Interviewer: The target is a Burkholderiaceae protein containing an antitoxin Xre/MbcA/ParS-like toxin-binding domain.

Its sequence, possibly just one domain, is: MKSLSQIVEDGRRREEATHREIMAAGEWLTAEQINARQSAPPVDKKQPASDWQKSRRIFGVAFDDKEYFAGYQFDSMCQPLPIIQDLLAVFGDRYESWTIAAWFHFPNGWIAGTGDHDGEPVAPMDALDRPEDVIRAVQFMHGGYVA

The starting 68-residue minibinder is: MYEEALERFKKKMEEAEDRLKDREAARRFLEENSEEFEIVAPRLFIGGFRAMNRGKSLEDMFLDELFD

Co-folded model of the target and the binder:
């Protein structure tokens, strides 16, 4: 039986490694990069990302003392996908941003693949064009983790 | 919030060490201390979302670490 100190230390190492894995696997944007991609960028370089985050239309994570926003949250015009706000509403304020990022990143057994990946789990970030499926999947975050 | 909950969880586990001898007793401990567990477990097992997204609970992950 592992000691609690070992479990906690393993958890800390897992956390650091997982953050690096998630950041390496996709595009992550700073608020300034989001600003630069707007057709009419606000003068405040933190906008529109700051207001979108405050209104829970997007989420961001802290990595190496900077805030980053996952690129999968945005359409081709760098506008937030409506599904992101719906998913964040289900998460509420109960989950830290990195927990939310991990949920998006890892294949999810409640989201079935199609075509070449028929029946295989799909990461929520790769299924955002199937809003009913990802909304169904996020409901199991609340029901499947703690009694 | 996390650090405070972690310290409370650690102390409660140390006090309950004799009760944590099998999986069912430990599961009851987690249920009794769900306030702390709900705060600490997602961060302890953030890489465990591979299994969580396939339906494995954070509770089961903790119990697996403890006994497996």
């Amino acid at each position: 039986m592992k000691s609690l100190s070992q479990i906690v230390e393993d958890g800390r190492r897992r956390e650091e490694a997982t953050h690096r894995e998630i950041m390496a696997a996709g595009e992550w944007l700073t608020a300034e990069q989001i600003n630069a991609r707007q057709s009419a960028p606000p003068v405040d370089k933190k906008q529109p990302a700051s207001d979108w985050q405050k209104s829970r239309r997007i989420f961001g994570v802290a990595f190496d003392d900077k805030e980053y926003f996952a690129g999968y949250q945005f359409d081709s015009m760098c506008q937030p996908l409506p599904i992101i706000q719906d998913l964040l509403a289900v998460f509420g304020d109960r989950y830290e941003s990195w927990t939310i990022a991990a949920w998006f990143h890892f294949p999810n057994g409640w989201i079935a693949g199609t075509g070449d990946h028929d029946g295989e789990p799909v990461a929520p970030m790769d299924a955002l064009d199937r809003p009913e499926d990802v909304i169904r999947a996020v409901q199991f975050m609340h029901g499947g983790y703690v009694a | 919030m996390y650090e405070e909950a972690l310290e409370r969880f650690k102390k409660k586990m140390e006090e309950a060490e004799d009760r944590l001898k099998d999986r069912e007793a430990a599961r009851r401990f987690l249920e009794e201390n769900s306030e702390e567990f709900e705060i600490v477990a997602p961060r302890l097992f953030i890489g465990g979302f591979r299994a969580m997204n396939r339906g494995k609970s954070l509770e089961d992950m903790f119990l697996d670490e403890l006994f497996d």

What is the site like?

Designer: The target's first helix offers hydrophobic Leu4, Ile7 and Val8, then charged Arg14, Glu15 and Glu21. Alongside lies a largely nonpolar patch around its Ala102 and Phe106. Every structure here, like every gain or loss in binding, is a computational estimate rather than a measurement.

Interviewer: In the binder, does leucine 44 to glutamine with phenylalanine 49 to threonine disrupt association?

Designer: Yes, predicted association is disrupted. In the parent sequence, Leu44 rests on target Val8, and Phe49 covers target Thr99, Ala102, Phe106 and Met141. Polar replacements probably suit those surfaces poorly, but the mutant cannot be placed reliably.

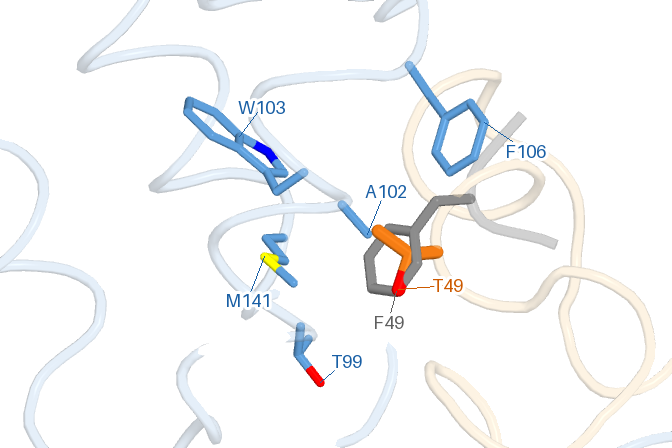
Phenylalanine 49 to threonine, with the old side chain gray, the new one orange, and target residues including Ala102, Phe106 and Met141 blue. Each close-up shows one of several predicted models, with close polar atoms joined by dashes; the text goes by what most predictions agree on, which may be fewer bonds.

Interviewer: Give me a call on asparagine 53 to glycine with glutamate 65 to aspartate: keep, cut, or indifferent?

Designer: Cut; predicted binding worsens. Binder Asn53 normally touches target Asn108, and Glu65 forms salt bridges with target Lys2 and Arg14. Glycine may loosen the helix and aspartate may fall short, though there is no dependable pose to check.

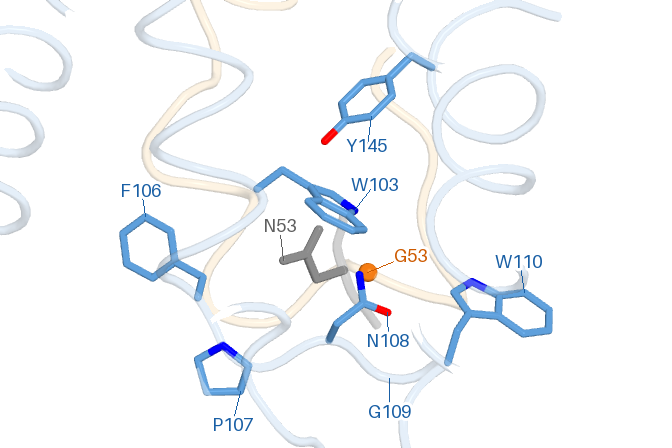
Asparagine 53 to glycine, near target Pro107 and Asn108.

Interviewer: Would a mutant with phenylalanine 9 to tyrosine and phenylalanine 45 to isoleucine lose grip?

Designer: Yes, its predicted grip would loosen greatly. The original rings lie against target Leu4 and Arg14, respectively. A flat ring may suit arginine better than a branched chain, but the mutant's placement is uncertain and either mutation could be responsible.

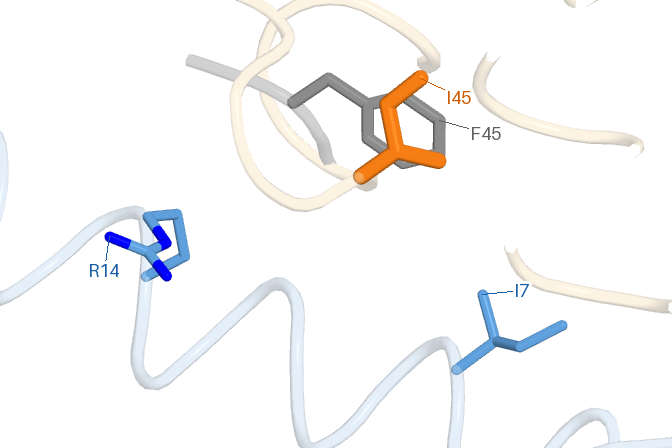
Phenylalanine 45 to isoleucine, beside target Ile7 and Arg14.

Interviewer: Does asparagine 53 to tryptophan with leucine 58 to phenylalanine disrupt association?

Designer: No, predicted association is promoted, and both enter the parent sequence. Binder residue 53 trades target Asn108 for Pro107 and Pro121, whose rings are natural partners for an aromatic face. Binder residue 58, previously without a steady contact, grazes target Gly144. Their contributions cannot be separated here.

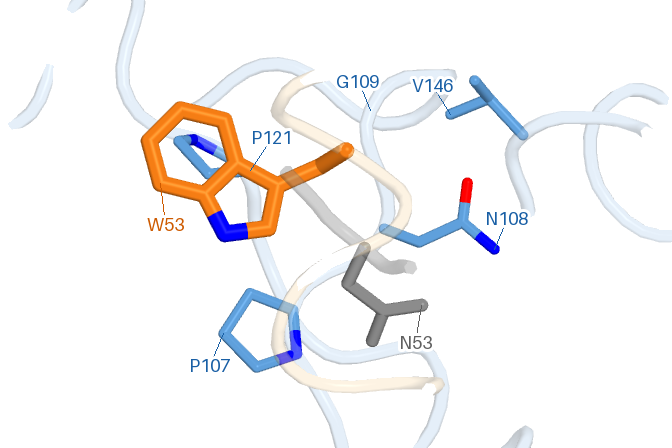
Asparagine 53 to tryptophan near target Pro107 and Pro121, with the old binder overlaid on the new pose.

Interviewer: Your call on phenylalanine 9 to isoleucine with arginine 43 to alanine?

Designer: Cut; predicted binding worsens sharply. Binder residue 9 now hardly reaches target Leu4. Residue 43 loses its salt bridges to target Glu15 and Glu96 and merely brushes Thr99. New contacts with target Arg94 apparently cannot compensate.

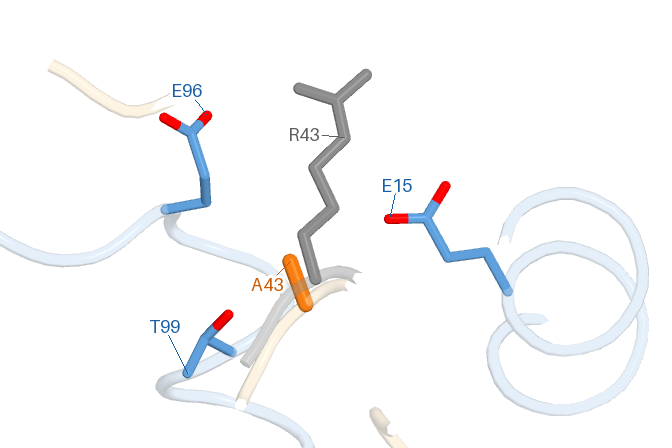
Arginine 43 to alanine, with target Glu15, Glu96 and Thr99.

Interviewer: Would methionine 13 to phenylalanine with isoleucine 46 to leucine cost the binder grip?

Designer: No, its predicted grip would tighten, so both carry forward. Binder residue 13 still meets target Leu4, while residue 46 keeps target Thr18, Trp98 and Ala102 but leaves Glu15. Better hydrophobic fit is plausible, though such similar contacts explain little.

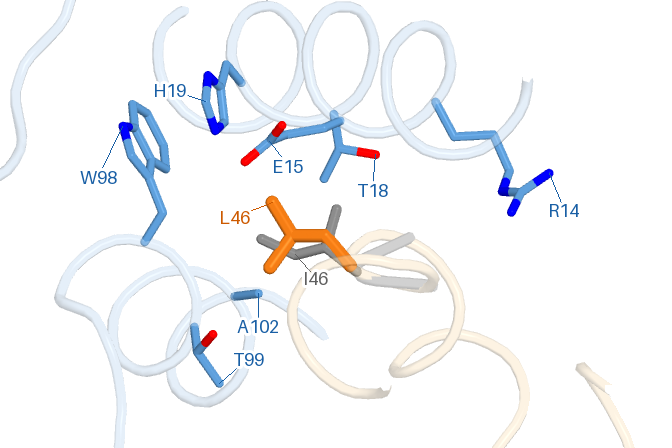
Isoleucine 46 to leucine, among target Glu15, Thr18, Trp98 and Ala102.

Interviewer: Does glutamate 38 to serine with tryptophan 53 to glycine disrupt association?

Designer: Yes, modelled association weakens. Binder residue 38, formerly without a steady partner, gains a hydrogen bond to target Arg94. However, Gly53 only skims the target prolines that tryptophan covers, which probably outweighs that gain.

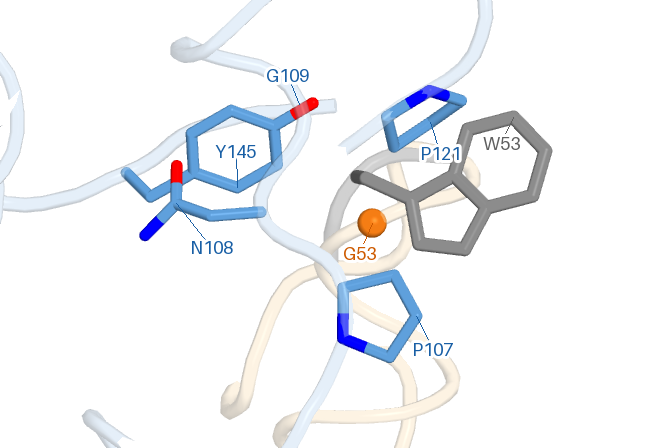
Tryptophan 53 to glycine, facing target Pro107 and Pro121.

Interviewer: Keep, cut, or indifferent on glutamate 38 to arginine with phenylalanine 45 to tyrosine?

Designer: Keep; predicted binding improves greatly, and this becomes the parent sequence. Unlike glutamate, binder Arg38 lies against target Tyr145 and makes a backbone hydrogen bond with it. The ring at binder position 45 stays on target Arg14. Binder Pro42 now meets target Tyr145, Met52 meets target Ala147, and Trp53 bonds backbone to backbone with that alanine. Engaging the target's C-terminal tail likely explains the gain, though neither mutation can take sole credit.

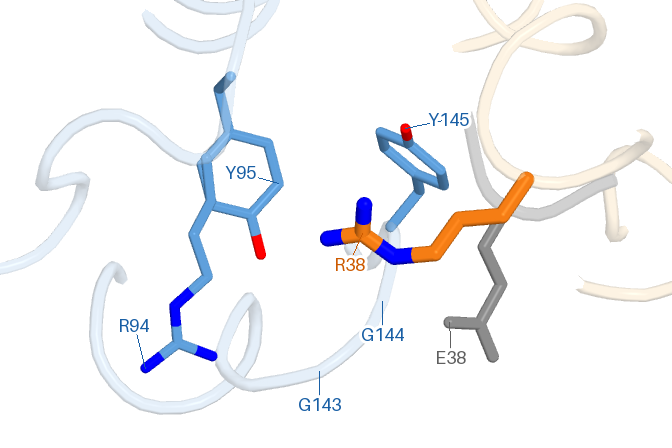
Glutamate 38 to arginine, near target Arg94 and Tyr145.

Interviewer: Would a mutant with phenylalanine 13 to leucine and leucine 66 to glutamate lose grip?

Designer: Yes, its predicted grip would loosen greatly. Binder residue 13 retains target Leu4, but residue 66 exchanges packing with target Met1 and Ile7, and a backbone bond to Lys2, for packing and a salt bridge with Lys2. The binder shifts and its first helix loses several contacts, suggesting that charge replaces this hydrophobic anchor poorly.

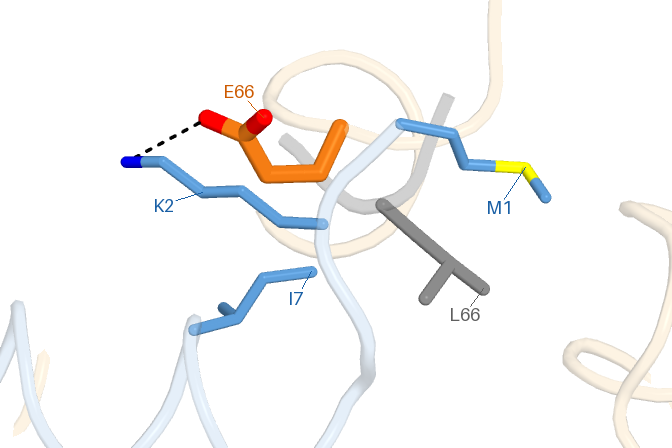
Leucine 66 to glutamate, with target Met1, Lys2 and Ile7.

Interviewer: Does arginine 38 to tryptophan with glutamate 65 to phenylalanine disrupt association?

Designer: Yes, severely, the prediction says. No trustworthy pose emerges, but phenylalanine cannot reproduce the salt bridges to target Lys2 and Arg14, and tryptophan may not fit against target Tyr145 as arginine does.

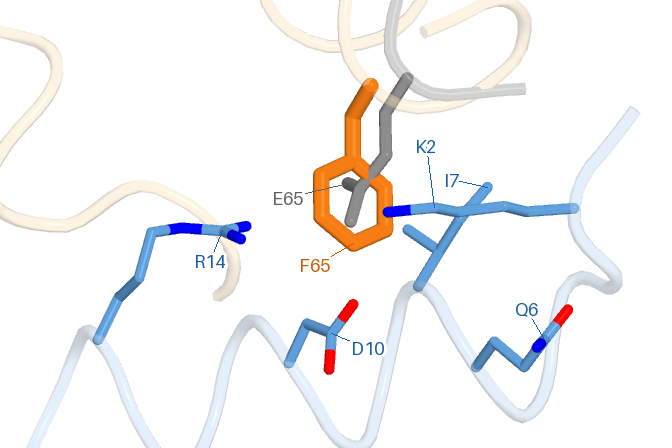
Glutamate 65 to phenylalanine, near target Lys2, Asp10 and Arg14.

Interviewer: What is your call on tyrosine 45 to glycine with tryptophan 53 to phenylalanine?

Designer: Cut; computed binding is far worse. Binder Gly45 offers target Arg14 a backbone hydrogen bond in place of a ring. The binder repositions, and residue 53 leaves the target's prolines and Ala147 for Ala102, Trp103 and Met141. Both original rings may help set the orientation.

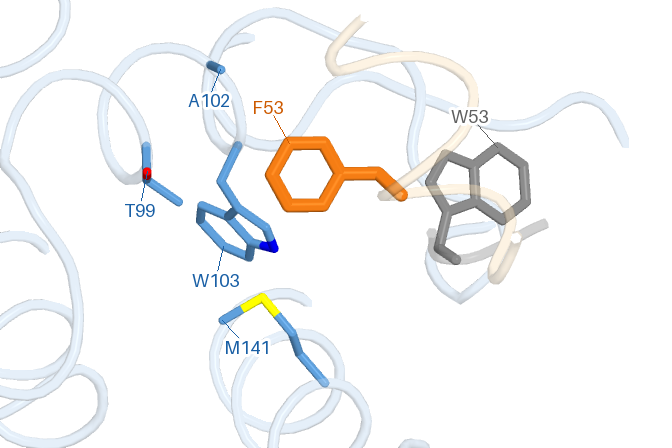
Tryptophan 53 to phenylalanine near target Ala102, Trp103 and Met141, with the old binder overlaid on the new pose.

Interviewer: Would proline 42 to leucine with phenylalanine 49 to tyrosine loosen the grip?

Designer: Yes, a much looser grip is expected. Binder residue 42 moves from target Tyr145 to Tyr95. Residue 49 keeps target Ala102, Phe106 and Met141 but loses Thr99 and Tyr145. The added hydroxyl may suit this nonpolar patch badly, and binder Met52 also loses tail contacts.

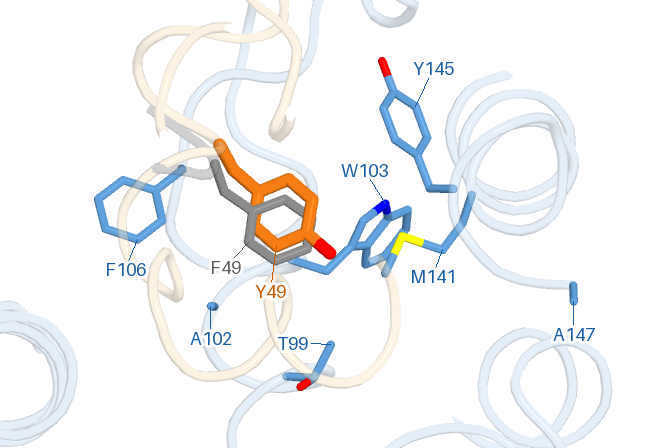
Phenylalanine 49 to tyrosine, among target Ala102, Phe106, Met141 and Tyr145.

Interviewer: Does tyrosine 45 to phenylalanine with tryptophan 53 to asparagine disrupt association?

Designer: Yes, predicted association is strongly disrupted. Binder Phe45 still rests on target Arg14. Asn53 touches target Asn108 and hydrogen-bonds to Pro107's backbone, giving up the proline packing and the Ala147 bond. Binder Arg38 also leaves target Tyr145, so that arginine alone seems unable to hold the tail.

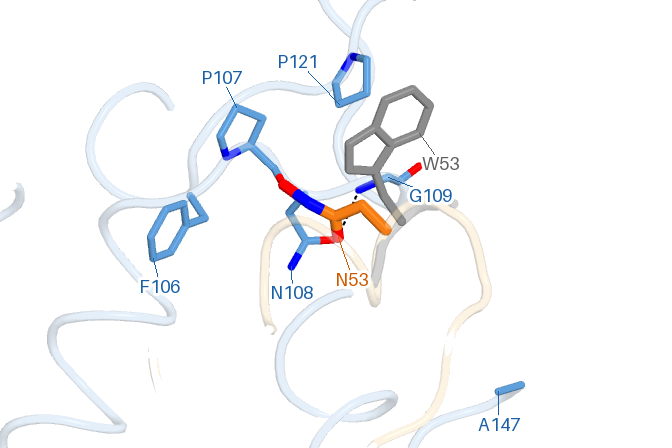
Tryptophan 53 to asparagine, with target Pro107, Asn108 and Ala147.

Interviewer: Keep, cut, or indifferent on phenylalanine 62 to isoleucine with glutamate 65 to glutamine?

Designer: Cut; predicted binding falls steeply. Both still touch target Ile7, but binder residue 62 loses target Leu4, and neutral Gln65 forfeits the salt bridges to target Lys2 and Arg14. Any relief from repulsion by target Asp10 seems insufficient.

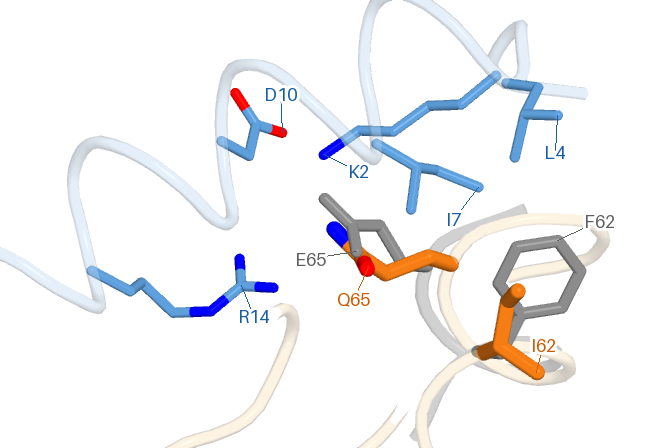
Glutamate 65 to glutamine and phenylalanine 62 to isoleucine, along target Lys2, Leu4, Ile7 and Arg14.

Interviewer: Would a mutant with arginine 50 to lysine and tryptophan 53 to histidine lose grip?

Designer: Yes, its modelled grip would loosen. Binder Lys50 keeps target Phe106 but loses the Glu21 salt bridge despite its charge. His53 touches target Gly109 and Pro121, losing Pro107 and Ala147. Reach and ring size may both matter.

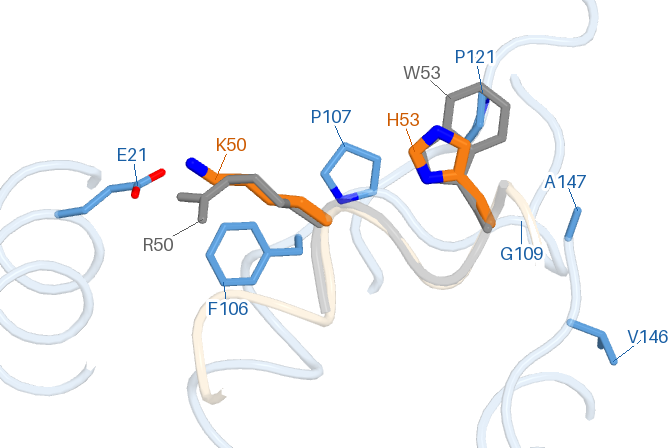
Tryptophan 53 to histidine and arginine 50 to lysine, with target Glu21, Phe106, Gly109 and Pro121.

Interviewer: Does alanine 51 to glycine with tryptophan 53 to arginine disrupt association?

Designer: Yes, a large disruption is predicted. Binder residue 51, previously without a steady contact, gains a backbone bond to target Pro107. Yet Arg53 only brushes target Gly109, Pro121 and Ala147, and binder Arg38 and Pro42 release target Tyr145. A flexible, charged chain seems a poor substitute for tryptophan's broad face.

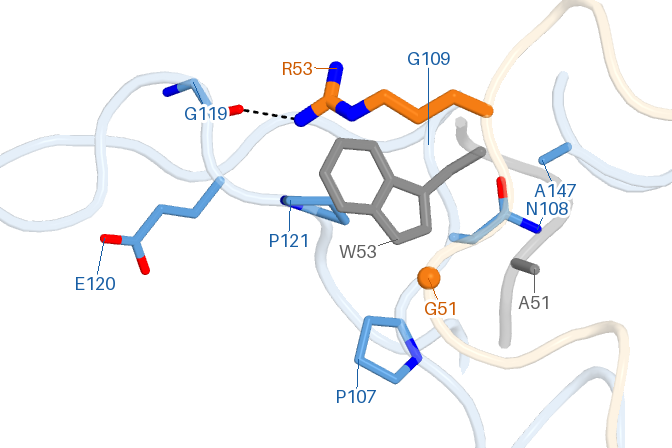
Tryptophan 53 to arginine and alanine 51 to glycine, near target Pro107, Pro121 and Ala147.

Interviewer: Your call on arginine 38 to tyrosine with leucine 44 to valine?

Designer: Cut; predicted binding worsens greatly. Binder residue 38 moves from target Tyr145 to His142, and residue 44 from target Val8 to Ile7, keeping its backbone bond to Arg14. Binder Pro42 and Phe49 also lose target Tyr145, so a weaker hold on the tail may contribute.

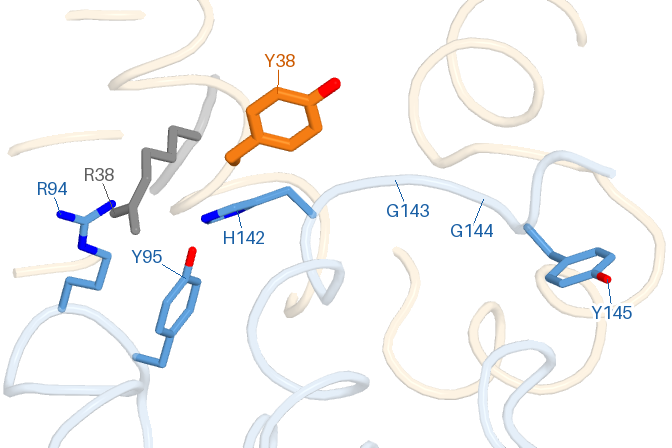
Arginine 38 to tyrosine, near target His142 and Tyr145.

Interviewer: Which design comes out best overall?

Designer: The one combining methionine 13 to phenylalanine, glutamate 38 to arginine, phenylalanine 45 to tyrosine, isoleucine 46 to leucine, asparagine 53 to tryptophan and leucine 58 to phenylalanine. Its predicted binding is far better than the starting design's, with a confidently modelled interface.

Its sequence is: MYEEALERFKKKFEEAEDRLKDREAARRFLEENSEEFRIVAPRLYLGGFRAMWRGKSFEDMFLDELFD

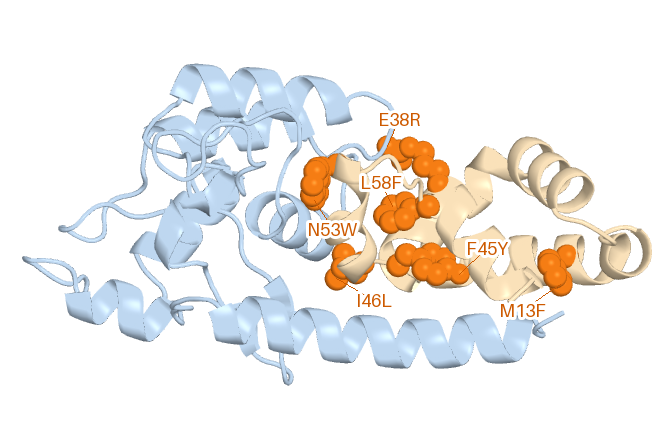
The whole final complex, with the target pale blue, the binder pale orange, and side chains that differ from the start as orange spheres.

Interviewer: So what does this target want from a binder?

Designer: The mutations come in pairs, so individual preferences are inferences. The predictions favor hydrophobic cover for the target's N-terminal stretch, supplied by binder Phe9, Phe13, Leu44, Phe62 and Leu66. They also favor nonpolar Leu46 and Phe49 on the patch around target Ala102, and an aromatic ring at binder position 45 against target Arg14.

Around that core, they favor matched charges with enough reach: binder Arg43 for target Glu15 and Glu96, Arg50 for target Glu21, and Glu65 for target Lys2 and Arg14.

Binder position 53 appears to want tryptophan against target Pro107 and Pro121, since every mutant replacing it fares worse. The largest predicted gain comes when Trp53 joins binder Arg38, Pro42 and Met52 in holding the target's tail, Tyr145 through Ala147.

The predictions disfavor shrinking the aromatic anchors, making hydrophobic positions polar, removing the salt bridges, and gaining a local contact at the expense of that tail.